# Redesigning a nanobody against a phosphate-binding protein

The target is the substrate-binding protein of a phosphate ABC transporter from Alteromonadaceae.

Target sequence: MFLIALVGVGVSVQAQESTPSNPDSLVVVVSTKNAIDTLDKKQLIDIFMGRFKSFPNGDFVTPIDYFAGSPQRKEFYELLVGKSERKINAYWSRLLFSGRATPPEKASSVPDIIQMMREDVNVLAYINASKVTKEMKIVYRFE

Starting nanobody, numbered sequentially along the chain: QVQLQESGGGLVQPGGSLRLSCAASGTSSLIRNAGWYRQAPGKERELVASITSRGRINYAESVEGRFTISRDNVKNTLYLQMNSLKPEDTAMYYCRDANSGSWGQGTQVTVSS

The predicted pose of the binder on its target:
């Protein structure tokens, strides 16, 4: 039935690029050159909160955060760990003071994240689904 | 393709120091996203230290404060300075260039009296 080939618009097999059900939702991405294809929420928490410095396959990870105050950073940590940005900042202040972990690297913008991923195949970043490029693959969706 | 050659391993007494080097060659690629791993007999290979293209450095908790990773972009060489060595640091040490996926052949470090 959906093989209706509209004259003048070919039919197509419709482009398999279906729009995500919420194109503004946050997704977690890596480079298409990275061997990791999926991560679960616990793995993301362990990486982004500084408990693990490696992907599950043992390769070291470069987690990326947006600058403080950005809407994406606020939304990400609310979705990931249910914490306000203020609580996340306090968490990192304690860990940095103790010397036990290094916070995620800060990106200034989506173009900066894209450039970081070209420089470092092990970047792990979050972005709105509508901003995903062909050089990225989604390893986790928040819904 | 990037080829990696480690050197600087050896036998050393507890409390001693060694400096490992990893020279990269092949095409004109720089080591930009690189790390040191180690593997002791009967154990899994573990990350010891890493440095990213933007200079972010991480260490395994067991070596922090004693080991220092650095990179010389002119010589395209990665280093690991290892101080205050302990018997549990005994392992084969490997360097890795993450972007190419290349590993070196390894250099043995043995800490024993």
């Amino acid at each position: 039935m959906f093989l209706i080939a509209l004259v003048g618009v070919g039919v197509s097999v419709q482009a398999q690029e279906s729009t995500p059900s919420n194109p503004d939702s946050l997704v977690v991405v890596v480079s298409t050159k990275n061997a990791i294809d999926t991560l679960d929420k616990k793995q993301l928490i362990d990486i982004f909160m500084g408990r693990f410095k490696s992907f599950p396959n043992g390769d070291f990870v470069t987690p990326i955060d947006y600058f403080a105050g950005s809407p994406q950073r606020k939304e990400f940590y609310e979705l990931l760990v249910g914490k306000s940005e203020r609580k996340i900042n306090a968490y990192w202040s304690r860990l940095l003071f103790s010397g036990r972990a290094t916070p995620p690297e800060k990106a200034s913008s989506v173009p900066d994240i894209i450039q970081m991923m070209r420089e470092d195949v092990n970047v792990l970043a979050y972005i709105n689904a509508s901003k995903v490029t062909k050089e990225m693959k989604i390893v986790y969706r928040f819904e | 393709q990037v080829q990696l050659q480690e050197s600087g391993g050896g036998l050393v007494q507890p409390g001693g120091s060694l400096r490992l080097s990893c020279a990269a060659s092949g095409t004109s690629s720089l080591i930009r996203n690189a790390g040191w791993y180690r593997q002791a007999p009967g154990k899994e290979r573990e990350l010891v230290a890493s440095i990213t293209s933007r200079g972010r450095i991480n260490y395994a908790e067991s070596v922090e404060g004693r080991f220092t990773i650095s990179r010389d972009n002119v010589k395209n060489t990665l280093y690991l300075q290892m101080n205050s060595l302990k018997p549990e640091d005994t392992a084969m040490y490997y360097c890795r260039d993450a972007n190419s996926g290349s590993w070196g052949q390894g250099t043995q470090v043995t800490v024993s009296s």

All structures here are predicted, and every binding outcome is computed from them rather than measured.

## Step 1

The starting nanobody, our first template, takes three CDR2 replacements: Thr52 to Gln, Ser53 to Gly and Arg56 to Phe. Thr52 rests against target Thr62, and Ser53 hydrogen-bonds to the backbone of target Glu119. Arg56 lies along target Pro63 and Thr102, bonding to the backbone of Thr102 and Pro103.

The variant's affinity is estimated to be far lower than the template's. It cannot be placed reliably on the target. Phenylalanine has no side-chain donor for those backbone bonds, which may contribute.

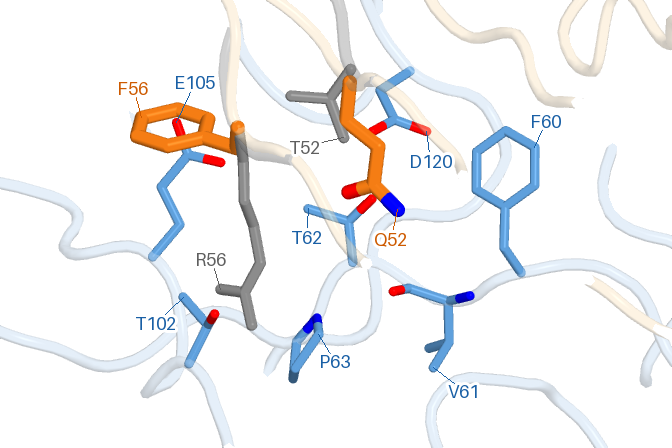
Arg56 to Phe and Thr52 to Gln, overlaid on the template's pose near target Thr62 and Thr102, with old side chains gray, new ones orange and target residues blue. Here and below, any dashes link polar atoms that lie close in one sampled model; the discussion ignores those that don't recur across predictions.

## Step 2

Next come Asn33 to Arg, Ser53 to Gly and Tyr59 to Thr. Asn33, in CDR1, touches target Phe60 and hydrogen-bonds to Asp120. Ser53 bonds to the target backbone at Glu119, and Tyr59 uses its own backbone to bond to target Lys53.

Against the template, this is predicted to be a much poorer binder, with no dependable pose. Arginine might suit the nearby acid in charge, but it is probably too long for the space asparagine fills.

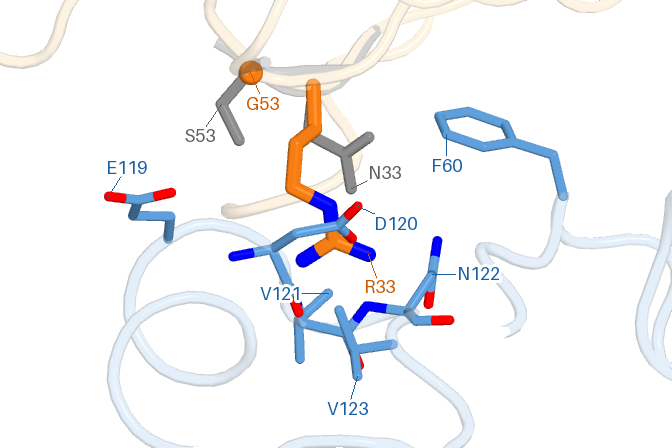
Asn33 to Arg and Ser53 to Gly, overlaid near target Phe60, Glu119 and Asp120.

## Step 3

The replacements are Ser29 to Tyr and Arg32 to Lys in CDR1, plus Ser53 to Ala. Ser29 has no steady target contact, Arg32 grazes target Glu119, and Ser53 bonds to that residue's backbone.

The set is worth a look, because it improves predicted binding, and it becomes the template. Tyr29 and Lys32 make no lasting contact, and Ala53 only brushes Glu119. However, binder Thr52 gains a hydrogen bond to target Glu105, and Arg56 now leans on Glu105 too. CDR2 may be settling better against that strand, though no single replacement can take the credit.

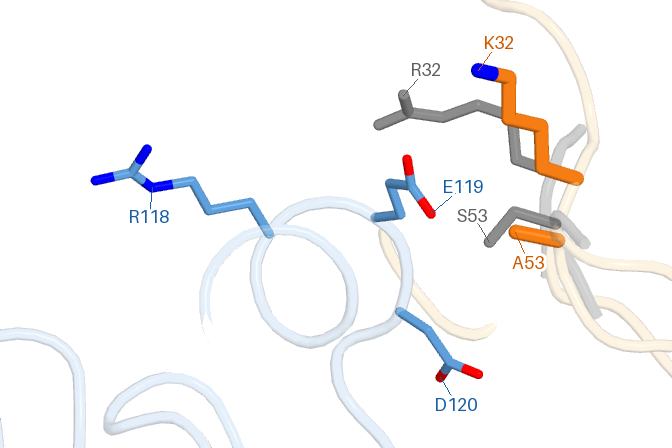
Ser53 to Ala and Arg32 to Lys beside target Arg118, Glu119 and Asp120.

## Step 4

This step combines Gly35 to Asp, Ser50 to Thr and Arg56 to Pro. Gly35 skims target Phe60 and Ser50 sits against it, while Arg56 follows the target's Thr102 loop and bonds to its backbone.

Estimated affinity falls far below the template's, and no trustworthy pose emerges. Aspartate brings charge next to an aromatic ring, and proline cannot donate hydrogen bonds. Either could be responsible.

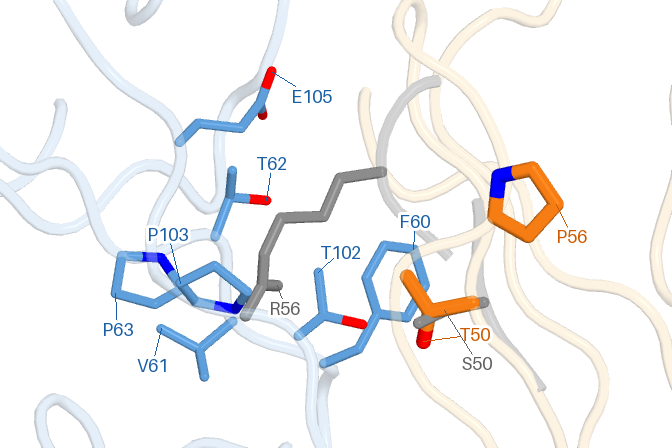
Arg56 to Pro and Ser50 to Thr, overlaid near target Phe60, Thr102 and Pro103.

## Step 5

Here we have Arg54 to Met, Arg56 to Met and Tyr59 to Pro. Arg54 forms salt bridges with Asp112 and Glu119 on a target helix and lies against Met116. Arg56 bonds to the target backbone, and Tyr59 now just grazes target Lys53.

The changes are predicted to leave a far poorer binder, whose placement is uncertain. Methionine keeps much of arginine's reach but none of its charge or donors, so both polar anchors are probably gone.

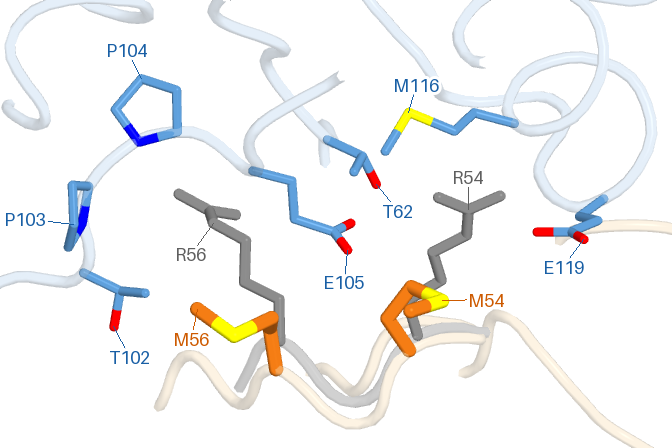
Arg56 to Met and Arg54 to Met, overlaid near target Pro103, Met116 and Glu119.

## Step 6

The replacements are Gly35 to Leu, Ser50 to Pro and Thr52 to Ser. The first two positions border target Phe60, and Thr52 touches target Thr62 and bonds to Glu105.

Together they severely impair predicted binding, leaving no convincing pose. Serine retains the hydroxyl, so I would sooner suspect leucine crowding Phe60 or proline distorting the binder's strand.

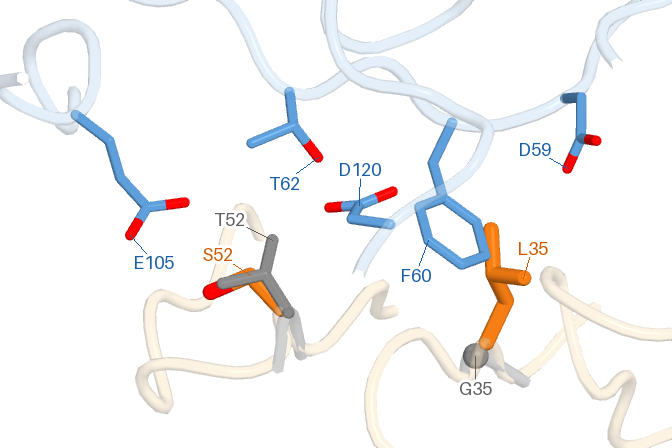
Thr52 to Ser and Gly35 to Leu, overlaid near target Phe60, Thr62 and Glu105.

## Step 7

Now we pair Ser50 to Glu with Asn99 to Phe. Ser50 adjoins target Phe60. Asn99, in CDR3, bonds to the target backbone at Glu119 and Val121 and nestles against Val121.

The pair's affinity is estimated to be much lower than the template's, and its pose is unresolved. Phenylalanine cannot reproduce the amide's hydrogen bonds, and glutamate may be too large and charged to sit beside Phe60.

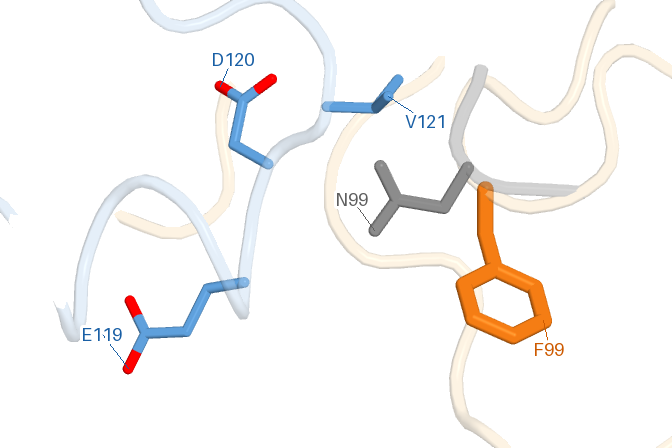
Asn99 to Phe, overlaid near target Glu119, Asp120 and Val121.

## Step 8

This variant carries Asn33 to Gly, Arg54 to Lys and Arg96 to Val. All three original residues engage target acids: Asn33 bonds to Asp120, Arg54 bridges Asp112 and Glu119, and Arg96, in CDR3, pairs with Asp59.

The prediction is a much poorer binder than the template, without a settled orientation. Glycine and valine cannot make those side-chain interactions, which could explain the result whatever lysine does.

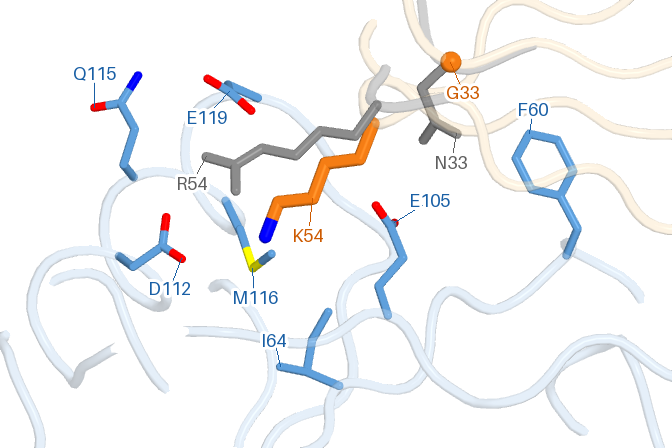
Arg54 to Lys and Asn33 to Gly, overlaid near target Phe60, Asp112 and Glu119.

## Step 9

The replacements are Ala34 to Val, Arg54 to His and Tyr59 to Glu. Ala34 and Tyr59 lightly touch target Phe60 and Lys53, respectively, while Arg54 holds its two salt bridges.

Predicted binding is heavily impaired, although there is a pose to inspect. Val34 and Glu59 keep the light contacts. His54 lies against target Glu105 and Met116 and hydrogen-bonds to Glu119, but both salt bridges disappear. Binder Arg56 also leaves target Pro63, and Ile57 loses a backbone bond to target Thr102. The likeliest cost is that short, mostly neutral histidine cannot span the two acids.

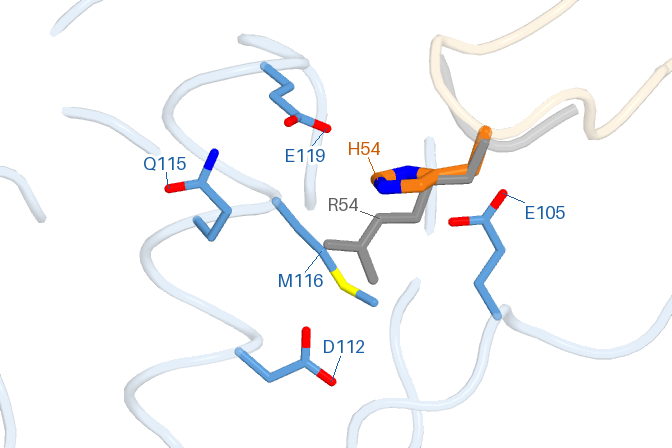
Arg54 to His among target Glu105, Asp112, Met116 and Glu119.

## Step 10

Next are Tyr29 to Ser, Thr52 to Ser and Arg56 to His. Tyr29 has no steady contact, and Thr52 meets target Thr62 and Glu105. Arg56 touches target Pro63, Thr102 and Glu105 and bonds to the backbone of Thr102 and Pro103.

Affinity is estimated to be higher than the template's, so all three are carried forward. Ser29 stays clear of the target, Ser52 preserves threonine's contacts, and His56 keeps the Pro103 bond and the Glu105 contact. Binder Ala53 now rests on target Asp120 and bonds to it through its own backbone.

Smaller side chains may let CDR2 seat more closely, though their effects cannot be separated. Ile57's bond to target Thr102 is absent here too, so its loss alone is unlikely to explain step 9.

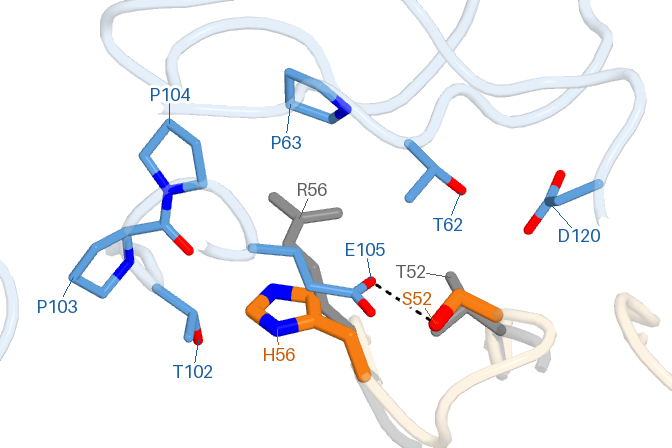
Arg56 to His and Thr52 to Ser beside target Thr62, Pro103 and Glu105.

## Step 11

This step joins Arg54 to Met, Arg96 to Asn and Asn99 to Gln. The arginines pair with target Asp112, Glu119 and Asp59, and Asn99 bonds to the backbone around target Val121.

The result is predicted to be a far poorer binder, with no credible placement. Removing three salt bridges at once probably dominates, so we learn little about the longer amide at 99.

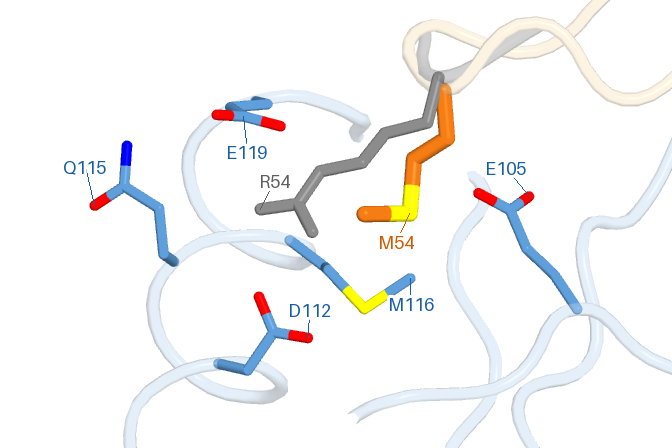
Arg54 to Met, overlaid near target Asp112, Met116 and Glu119.

## Step 12

The replacements are Gly35 to Arg and Asn99 to Thr. Gly35 lies at the edge of target Phe60, and Asn99 bonds to the target backbone at Glu119 and Val121.

The pair sharply impairs modelled binding, and the pose is unreliable. Every larger residue tried at 35 has accompanied a loss, suggesting little room there. Threonine may also be too short to make both of asparagine's bonds.

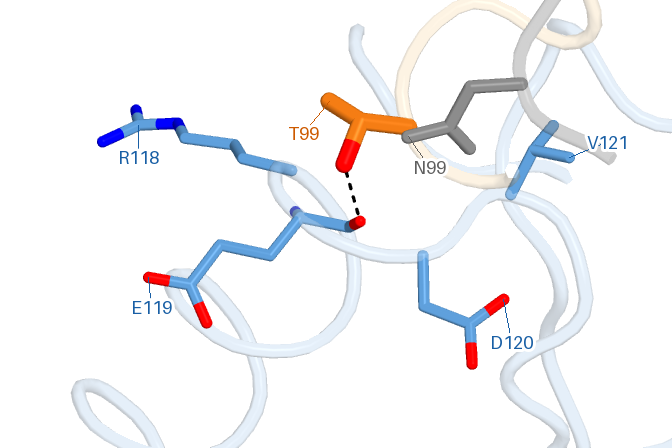
Asn99 to Thr beside target Glu119, Asp120 and Val121.

## Step 13

Now come Ser52 to Arg and Tyr59 to Leu. Ser52 sits against target Thr62 and bonds to Glu105, while Tyr59 brushes target Lys53.

Estimated affinity is far below the template's, with no well-defined pose. Despite the acid nearby, arginine probably overfills a site that has accommodated serine and threonine.

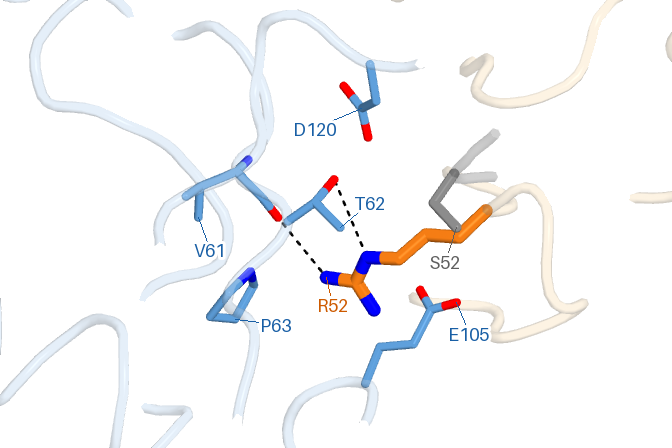
Ser52 to Arg beside target Thr62, Glu105 and Asp120.

## Step 14

Here the replacements are Ser52 to Thr and Arg54 to Trp. Ser52 bonds to target Glu105, and Arg54 reaches the acids of the target helix.

This is predicted to make a much poorer binder, which cannot be docked with confidence. Earlier templates tolerated Thr52, so suspicion falls on the bulky, uncharged tryptophan.

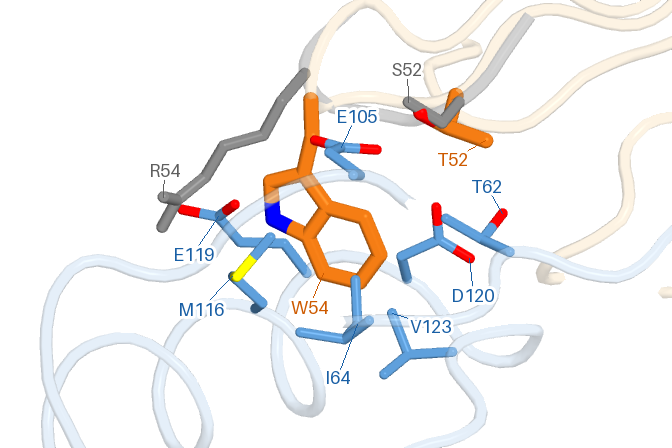
Arg54 to Trp and Ser52 to Thr, overlaid near target Glu105, Met116 and Glu119.

## Step 15

Three replacements fall in CDR2: Ser52 to Asp, Arg54 to Lys and Ile57 to Val. Ser52 bonds to target Glu105, Arg54 bridges Asp112 and Glu119, and Ile57 grazes target Thr102.

They greatly impair predicted binding and leave the pose in doubt. Asp52 would face a like charge at Glu105. Lysine stays positive, but may not span two acids as arginine's broad guanidinium group does.

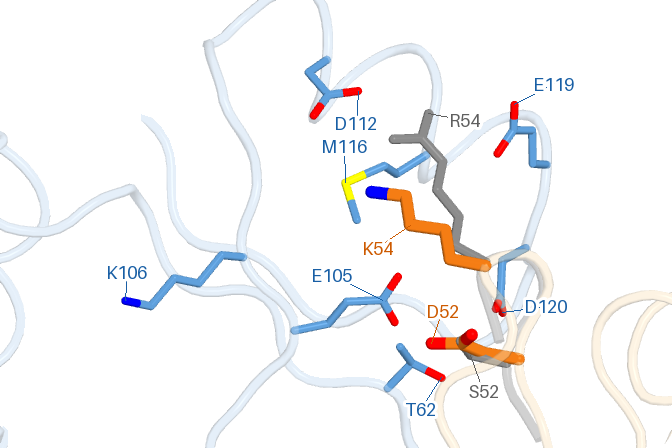
Arg54 to Lys and Ser52 to Asp, overlaid near target Glu105, Asp112 and Glu119.

## Step 16

This step pairs Tyr59 to Thr with Gly101 to Gln. Tyr59 has only a glancing contact with target Lys53, and Gly101, in CDR3, has no steady one.

The variant's affinity is estimated to be higher than the template's, and it takes over as template. Thr59 still grazes target Lys53, and Gln101 just reaches target Lys33. These faint contacts do not explain the gain. Thr59 is tolerated here, which points toward its companion replacements as the cause in step 2.

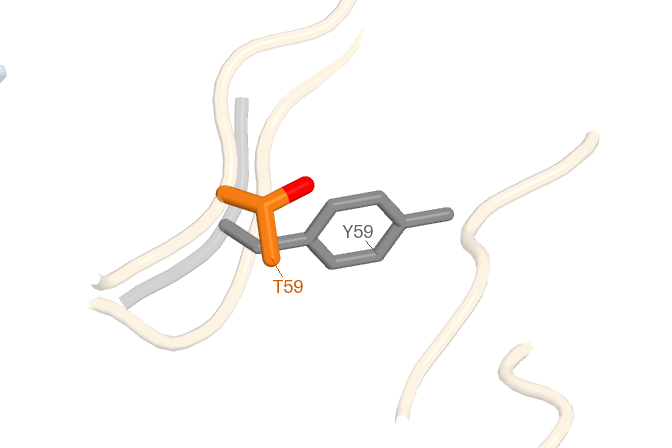
Tyr59 to Thr, with no target residue close enough to be drawn.

## Step 17

The replacements are Asn33 to Asp, His56 to Asp and Gln101 to Leu. Asn33 meets target Phe60 and Asp120, His56 meets target Pro103 and Glu105, and Gln101 brushes target Lys33.

Against the template, the prediction is a far poorer binder with no reliable pose. Both aspartates swap a hydrogen-bond donor for a negative charge beside a target acid, making repulsion plausible.

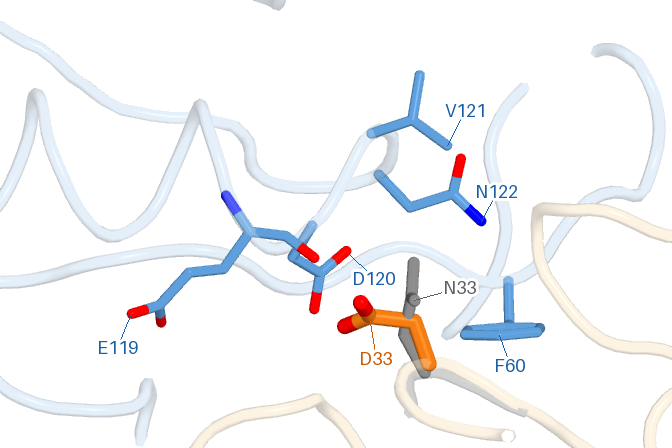
Asn33 to Asp, overlaid near target Phe60, Glu119 and Asp120.

## Step 18

This variant combines Ser50 to Gly, Arg54 to Leu and Arg96 to Tyr. Ser50 rests against target Phe60, and the arginines form salt bridges with target Asp112, Glu119 and Asp59.

Predicted binding is badly impaired, and the placement is again uncertain. Leucine might suit target Met116, but neither it nor tyrosine can replace the lost charge pairs.

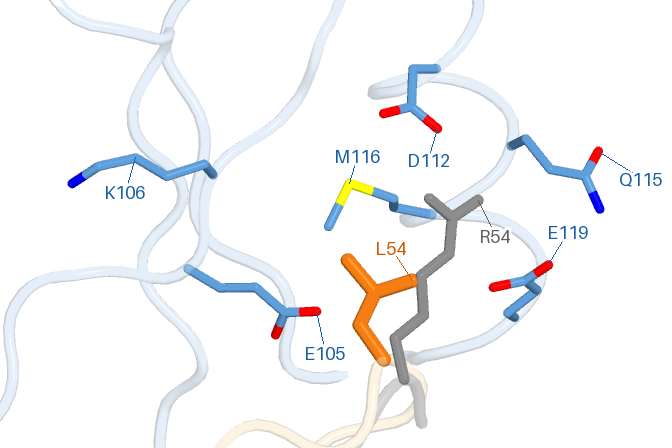
Arg54 to Leu, overlaid near target Asp112, Met116 and Glu119.

## The best design and what the target wants

The best design comes from step 16 and is predicted to bind far better than the start, with a confidently modelled interface. It carries Arg32 to Lys, Thr52 to Ser, Ser53 to Ala, Arg56 to His, Tyr59 to Thr and Gly101 to Gln.

Final sequence: QVQLQESGGGLVQPGGSLRLSCAASGTSSLIKNAGWYRQAPGKERELVASISARGHINTAESVEGRFTISRDNVKNTLYLQMNSLKPEDTAMYYCRDANSQSWGQGTQVTVSS

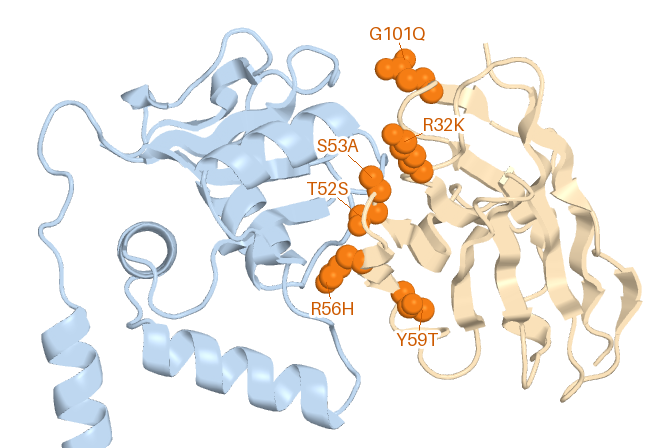
The final complex, with the target pale blue, the binder pale orange and side chains that differ from the start as orange spheres.

Because replacements always came in groups, preferences at single positions are inferences. The predictions favor meeting this acidic surface with well-placed positive charges: binder Arg54 for target Asp112 and Glu119, and Arg96 for Asp59. They also favor compact hydrogen-bonding side chains: binder Asn33 for target Asp120, Ser52 or threonine for Glu105, His56 or arginine for the Pro103 backbone, and Asn99 for the backbone of Glu119 and Val121. Alanine suffices at binder position 53, where the backbone bonds to target Asp120.

Target Phe60 is the main aromatic contact, surrounded by binder Asn33, Tyr37, Leu47, Ser50 and Ala98, with Gly35 close by. Binder Tyr37 also bonds to the target backbone there, Leu47 and Asn58 touch target Lys53, and Glu61 pairs with target Arg100, though none of those four binder residues was varied.

The predictions argue against bulk at binder positions 35, 50 and 52, acids at 33, 52 and 56, proline in CDR2, and giving up Arg54, Arg96 or Asn99. They favor keeping those anchors while making modest changes around them.